# Editing a minibinder against a recombinase family protein

The target was a recombinase family protein from Gammaproteobacteria, possibly a single domain of it.

Target sequence: MSAQIGYIRVSSVLQNTERQLLNVELDKIFEDKCSGKDTERPALKQLLEYAREGDVVHCHDISRMARNTEDLLRLVKDFNADGITLKFHKENFIFDGTNNPMQQLMLTMLGGIYQFERTMNWFN

Starting binder sequence: MTEKQQILAQRISLIEMLQKAYNKGKKAGAPKSALQVLQSRIDLLEALKAESEPEVEEEERRNNQ

This is the structural model for those sequences.
Amino acid sequence: MSAQIGYIRVSSVLQNTERQLLNVELDKIFEDKCSGKDTERPALKQLLEYAREGDVVHCHDISRMARNTEDLLRLVKDFNADGITLKFHKENFIFDGTNNPMQQLMLTMLGGIYQFERTMNWFN
Amino acid sequence: MTEKQQILAQRISLIEMLQKAYNKGKKAGAPKSALQVLQSRIDLLEALKAESEPEVEEEERRNNQ
Repeated sequence: MSAQIGYIRVSSVLQNTERQLLNVELDKIFEDKCSGKDTERPALKQLLEYAREGDVVHCHDISRMARNTEDLLRLVKDFNADGITLKFHKENFIFDGTNNPMQQLMLTMLGGIYQFERTMNWFN
Repeated sequence: MTEKQQILAQRISLIEMLQKAYNKGKKAGAPKSALQVLQSRIDLLEALKAESEPEVEEEERRNNQ
């Protein structure tokens, strides 16, 4: 049984004015609300415990789920290791754990951004 | 969206992410060698995008017939 799962992250300061994943049929939605500079993501943690092999996780864009490039690559690795597909609708990125050339190109380019960001931390 | 259009959109998104990292690093004083690595990756993706754009335009013309 494959579930279509949504992850939504909204700012409580913005009073819930953003709409995400409106045209995606979802079986379950996990939502985090950020207050000021709070970076905790309890609903994402619950989603990771809920999702099973064959499930598809939908997110509007990368910035709603991942804190930075390192976090994104870790999330993709973790989801795909469990057989879970991760889809970002704005970027049109799909990570299903298969060895297709476009997915490998995406991971290579993201890895390059991650290494560059590490370099900047050493010089700043 | 066709498979070719999806690939083109993904390449555009990757270019934007690399360009953002490049611009941020340049403003923060990143070493030229590190910026050149990012630029090389941007250049590669721009070349791939340039190959895809004529194919997408040709497919759209055929669909209008």

All structures and outcomes here were computed rather than measured, with each edit judged by comparing predicted interfaces.

## Trial 1: Q10R

Q10R was predicted to be very harmful relative to the starting design, which served as the first baseline. Q10, on binder helix 1, had donated or accepted a hydrogen bond at the backbone of target N92 while resting against N92, F93 and M102. With arginine there, the binder could not be placed reliably on the target. A neutral amide probably suited this partly polar, partly hydrophobic spot better than a longer, charged side chain.

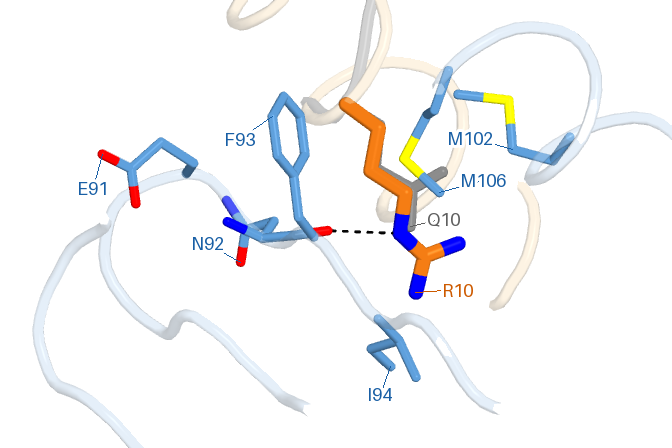
Q10R is shown near target N92, F93 and M102, with the old side chain in gray, the new one in orange and target residues in blue. These views use one predicted model apiece and draw its polar contacts as dashes; the text counts only contacts that most of the models share.

## Trial 2: A34P

Predicted affinity rose with A34P. Near the start of binder helix 2, alanine had lain against target F116, and proline kept that contact, so no new partner explained the gain. Proline is often comfortable in the first turn of a helix, and it may have steadied the backbone while presenting its ring to the phenylalanine. The A34P design became the baseline.

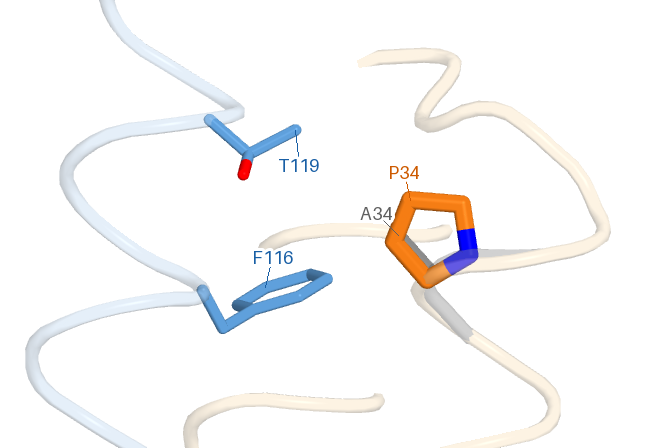
A34P is shown with target F116 and T119.

## Trial 3: Q10R with P34 present

On the new baseline, Q10R was computed to be unfavorable, though less severely than before. This time arginine retained the hydrogen bond to the backbone of target N92 and the contacts with N92, F93 and M102. Since the partners were unchanged, they did not account for the loss. Arginine may have paid a price for confining a flexible, charged side chain beside hydrophobic residues. Q10 stayed.

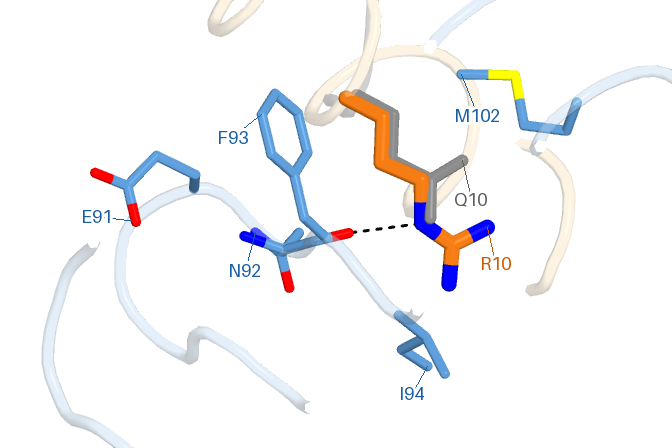
Q10R is shown among target E91, N92, F93, I94 and M102.

## Trial 4: Q10F

The Q10F variant was predicted to bind far worse. Phenylalanine might seem a natural neighbor for target F93 and M102, but its ring cannot replace glutamine's hydrogen bond to the N92 backbone, and the modelled complex became uncertain. Together with the arginine results, this suggested that the site needed glutamine's particular mix of moderate size, polarity and neutrality. The edit was dropped.

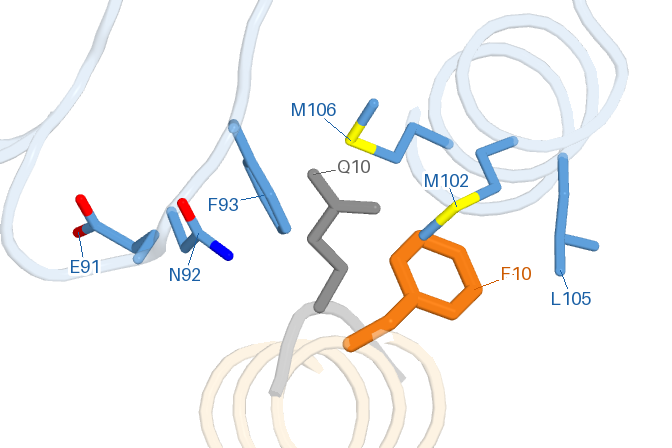
Q10F is shown near target N92, F93, M102 and M106.

## Trial 5: A30E

Predicted affinity fell sharply with A30E. A30 sat in the loop between the binder's helices, tucked against target F116 and M120. The glutamate variant had no dependable bound arrangement. A likely reason was that a larger, negatively charged group would have to shed water to occupy this nonpolar spot, with neither of those neighbors able to compensate. Alanine was retained.

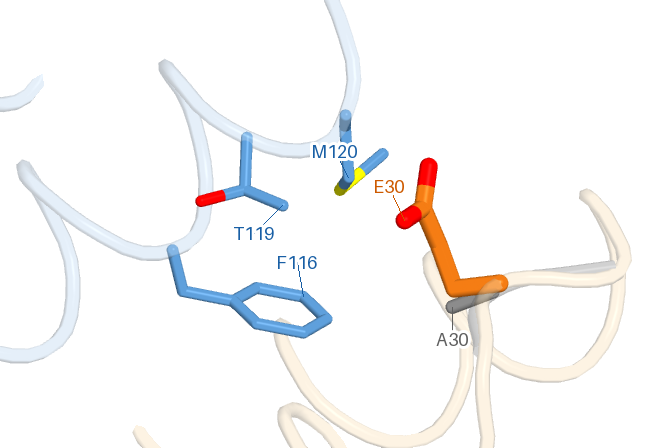
A30E is shown with target F116, T119 and M120.

## Trial 6: Q10R, K32E and R41S

Together, Q10R, K32E and R41S were computed to be strongly unfavorable. In the baseline, Q10 bonded to the backbone of target N92, while on binder helix 2, R41 leaned on target M109 and K32 had no consistent partner. After the edits, the binder's placement was too uncertain to assign contacts.

Q10R alone had already been unfavorable on this baseline. The charge reversal at 32 or the shortening at 41 may have added to the loss, but their effects could not be separated. None of the edits was kept.

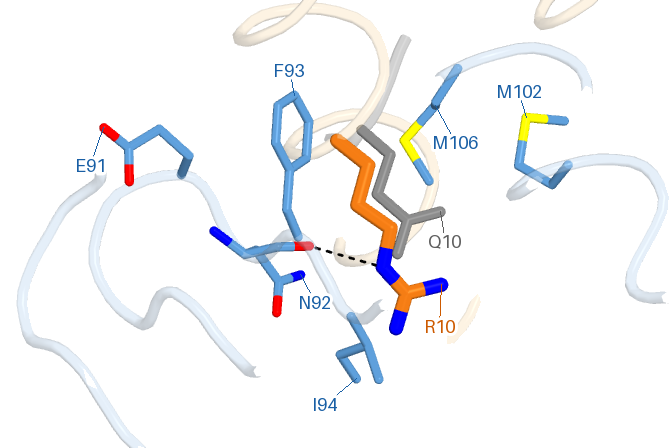
Q10R, one of the edits in this trial, is shown near target N92, F93 and M102.

## Trial 7: L48F

L48F was predicted to be harmful. L48 lay on binder helix 2 at the margin of the interface, only grazing target L105, and phenylalanine made no lasting contact with the target. The rigid ring may have been unable to point toward L105, although losing so faint a contact hardly explained the outcome by itself. The baseline kept L48.

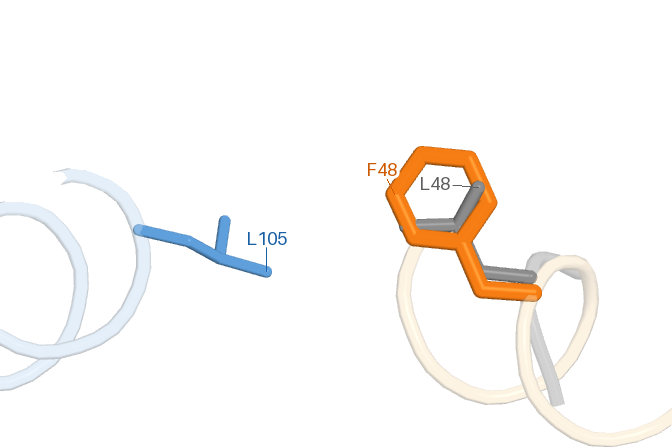
L48F is shown with target L105.

## Trial 8: R41L

R41L was predicted to make the design bind much worse. Binder R41 had rested against target M109, whereas the leucine variant yielded no trustworthy complex. Leucine usually pairs well with methionine, so the contact offered no simple explanation. Position 41 may have been partly exposed to water, favoring a side chain that could touch M109 and still end in a polar group. The edit was discarded.

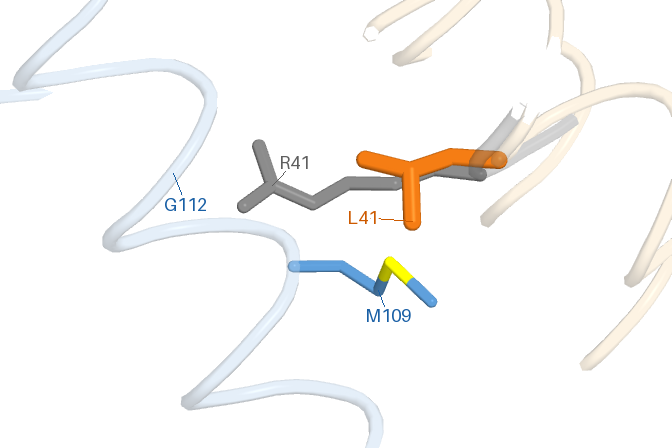
R41L is shown with target M109 and G112.

## Trial 9: A28M, R41N and L44Y

The combination of A28M, R41N and L44Y was computed to be favorable. At the end of binder helix 1, A28 had only brushed target M120 and N124, while the longer methionine settled against M120. On helix 2, N41 preserved arginine's contact with target M109, and Y44 made firm contact with that same methionine, which L44 had scarcely reached.

Fuller coverage of these target methionines was a plausible source of the gain, and asparagine fitted the idea of a polar residue at 41. No edit was tested alone, however, so the credit belonged to the set. All three joined P34 in the baseline.

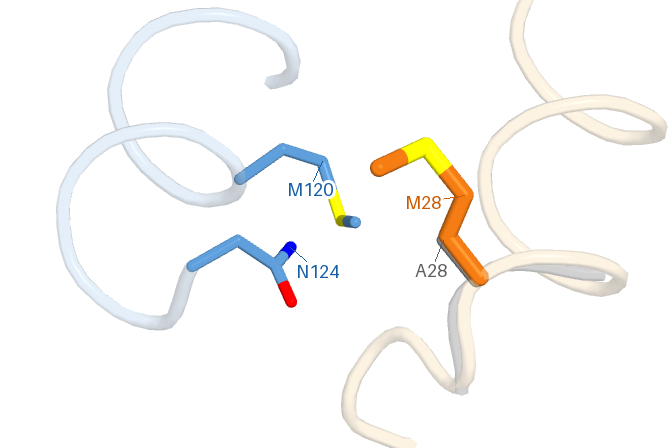
A28M, one of the edits in this trial, is shown with target M120 and N124.

## Trial 10: L14Y, L18I and A30L

With L14Y, L18I and A30L, predicted affinity fell steeply. All three positions had faced hydrophobic target residues: L14 on helix 1 met F93, M106 and M109, L18 on the same helix met M109 and I113, and A30 in the loop met F116 and M120. The variant could not be positioned with confidence.

Tyrosine added bulk and a hydroxyl, isoleucine moved a branch next to the backbone, and leucine demanded more room than alanine. Any of these could have spoiled a close fit, and the trial could not say which did. The baseline was unchanged.

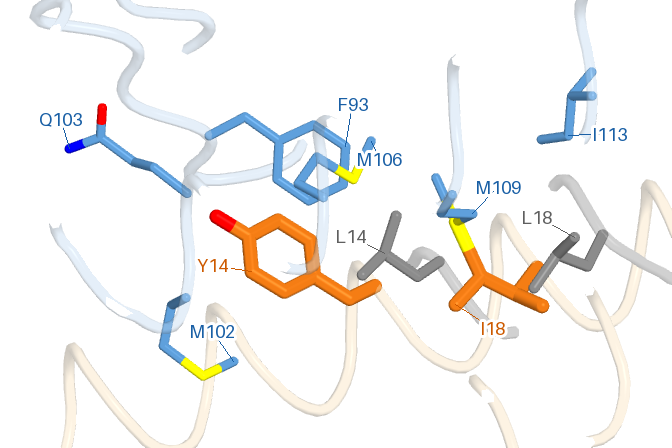
L14Y and L18I are shown near target F93, M106, M109 and I113.

## Trial 11: P34L

P34L was predicted to be highly harmful. In the current baseline, binder P34 touched both F116 and T119 of the target, but with leucine no clear binding mode emerged. Since alanine had been workable in the starting design and proline had improved on it, the position seemed to favor a compact residue. Leucine may have crowded F116, besides giving up proline's backbone restraint. P34 remained.

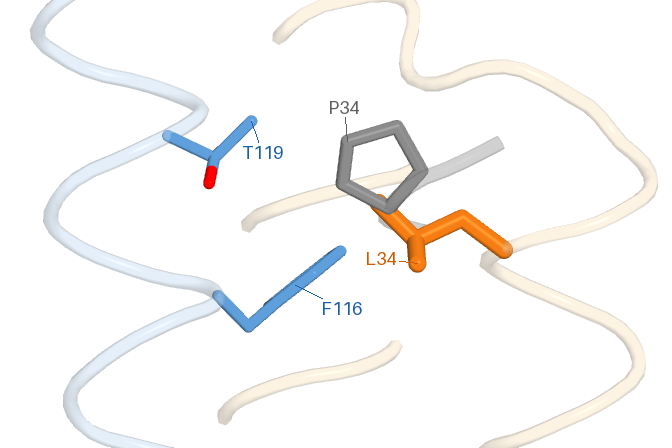
P34L is shown with target F116 and T119.

## Trial 12: Q6R

Q6R was predicted to be harmless, with no real gain either. Q6, early in binder helix 1, had no regular contact with the target, and arginine reached just far enough to skim target N92 and I94. Such glancing contacts apparently added little. The contrast with Q10R showed how differently the same substitution could fare one helical turn away. The baseline kept Q6.

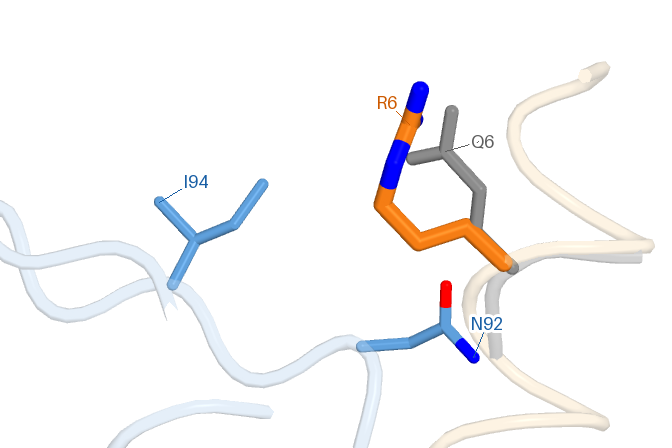
Q6R is shown with target N92 and I94.

## Trial 13: L35G

L35G was computed to be very unfavorable. L35, on binder helix 2, had joined A30, P34 and L38 around target F116, and the glycine variant had no well-defined position on the target. Glycine removes the side chain entirely and also tends to destabilize helices, so both lost packing and a looser backbone may have contributed. Leucine stayed.

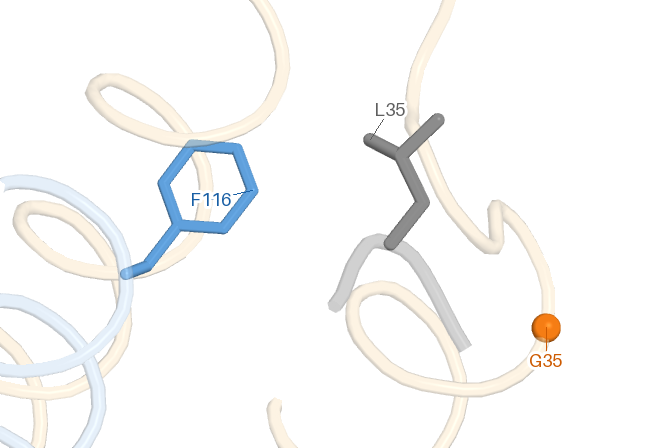
L35G is shown with target F116, with the variant laid onto the earlier design's pose.

## Trial 14: L18N

The design carrying L18N was predicted to bind much worse. On binder helix 1, L18 had spanned target M109 and I113, but asparagine kept only I113. Contacts also shifted elsewhere. Binder K24 and M28 picked up target W122, binder P31 traded target F123 for M120, and binder L45 lost target L105.

A polar amide was probably a poor match for this hydrophobic stretch, and the distant changes suggested that the whole binder had shifted. The new contacts evidently did not make up for the loss, and L18 was retained.

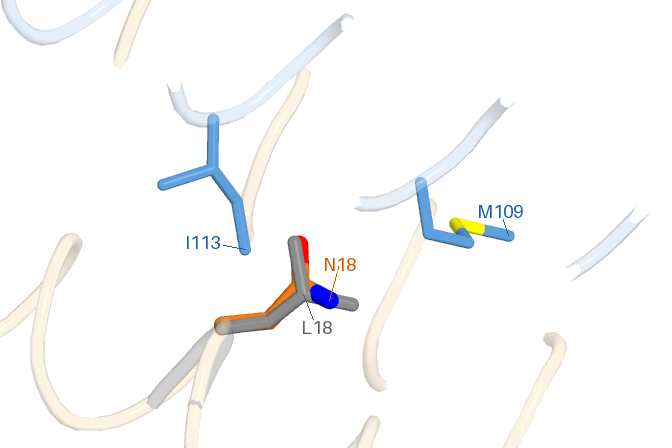
L18N is shown with target M109 and I113.

## Trial 15: R11Y

R11Y was predicted to be helpful. R11, on binder helix 1, had made only faint contact with target M102, whereas tyrosine lay against both M102 and L105. Its broad ring probably covered these nonpolar side chains better than a flexible, charged arginine could. As a lone edit, it could be credited with the gain, and Y11 entered the baseline.

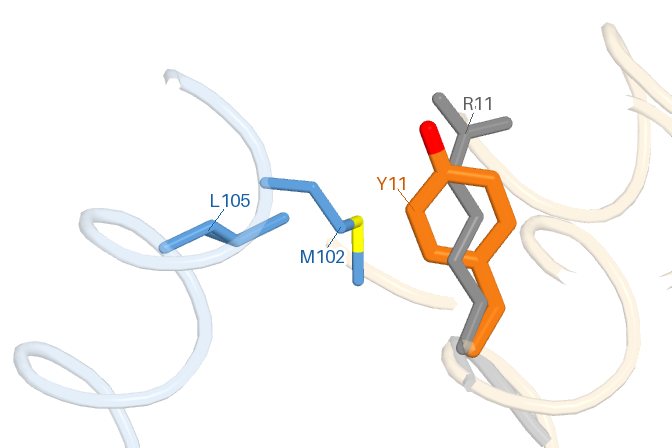
R11Y is shown with target M102 and L105.

## Trial 16: E60R

Predicted affinity was essentially unchanged by E60R. Position 60 lay far along binder helix 2, and neither glutamate nor arginine engaged the target. Reversing a charge so far from the interface apparently mattered little, and the edit was not carried forward.

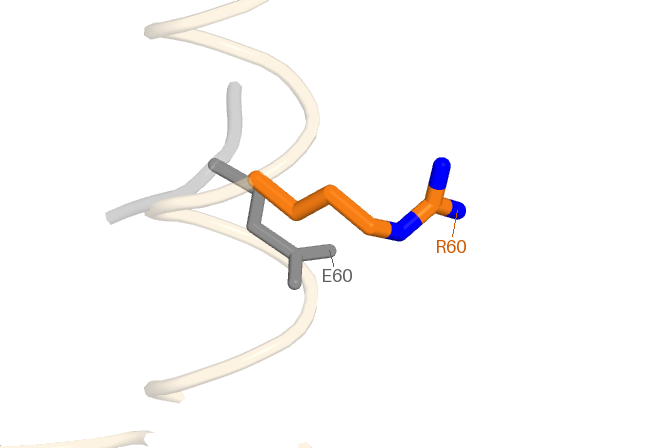
E60R is shown with no target residue close enough to be drawn.

## The final design

The best design overall came from trial 15 and carried R11Y, A28M, A34P, R41N and L44Y. It was predicted to bind far better than the starting design, with a confidently modelled interface.

Final binder sequence: MTEKQQILAQYISLIEMLQKAYNKGKKMGAPKSPLQVLQSNIDYLEALKAESEPEVEEEERRNNQ

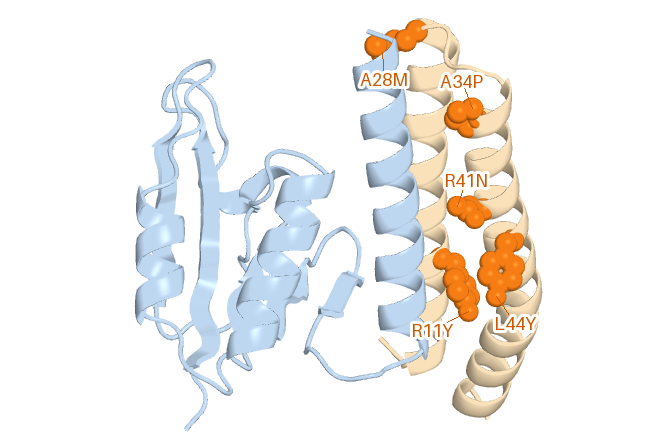
The whole final complex is shown with the target in pale blue, the binder in pale orange and the side chains that differ from the start as orange spheres.

## What this target wants from a binder

The predictions favored a largely hydrophobic interface with a polar anchor at one end. There, binder Q10 and S13 formed hydrogen bonds to the backbone of target N92 and E91, respectively. Position 10 did best as glutamine, and S13 was never varied.

Along the middle, binder L14, M17, L18 and L45 covered target residues including F93, L105, M106, M109 and I113, with L18 preferred over a polar replacement. Tyrosine was favored at binder position 11, beside target M102 and L105. Binder M28, N41 and Y44, against target M120 and M109, were supported only as a group. Around target F116, the predictions favored a small alanine at binder position 30, a compact proline at 34 and a leucine at 35.

The changes to avoid, by these predictions, were arginine or phenylalanine at 10, asparagine at 18, glutamate at 30, leucine at 34 or 41, glycine at 35 and phenylalanine at 48. Added hydrophobic bulk was favored only where it appeared to have room and a partner within reach, while the charge changes at peripheral positions 6 and 60 made little predicted difference.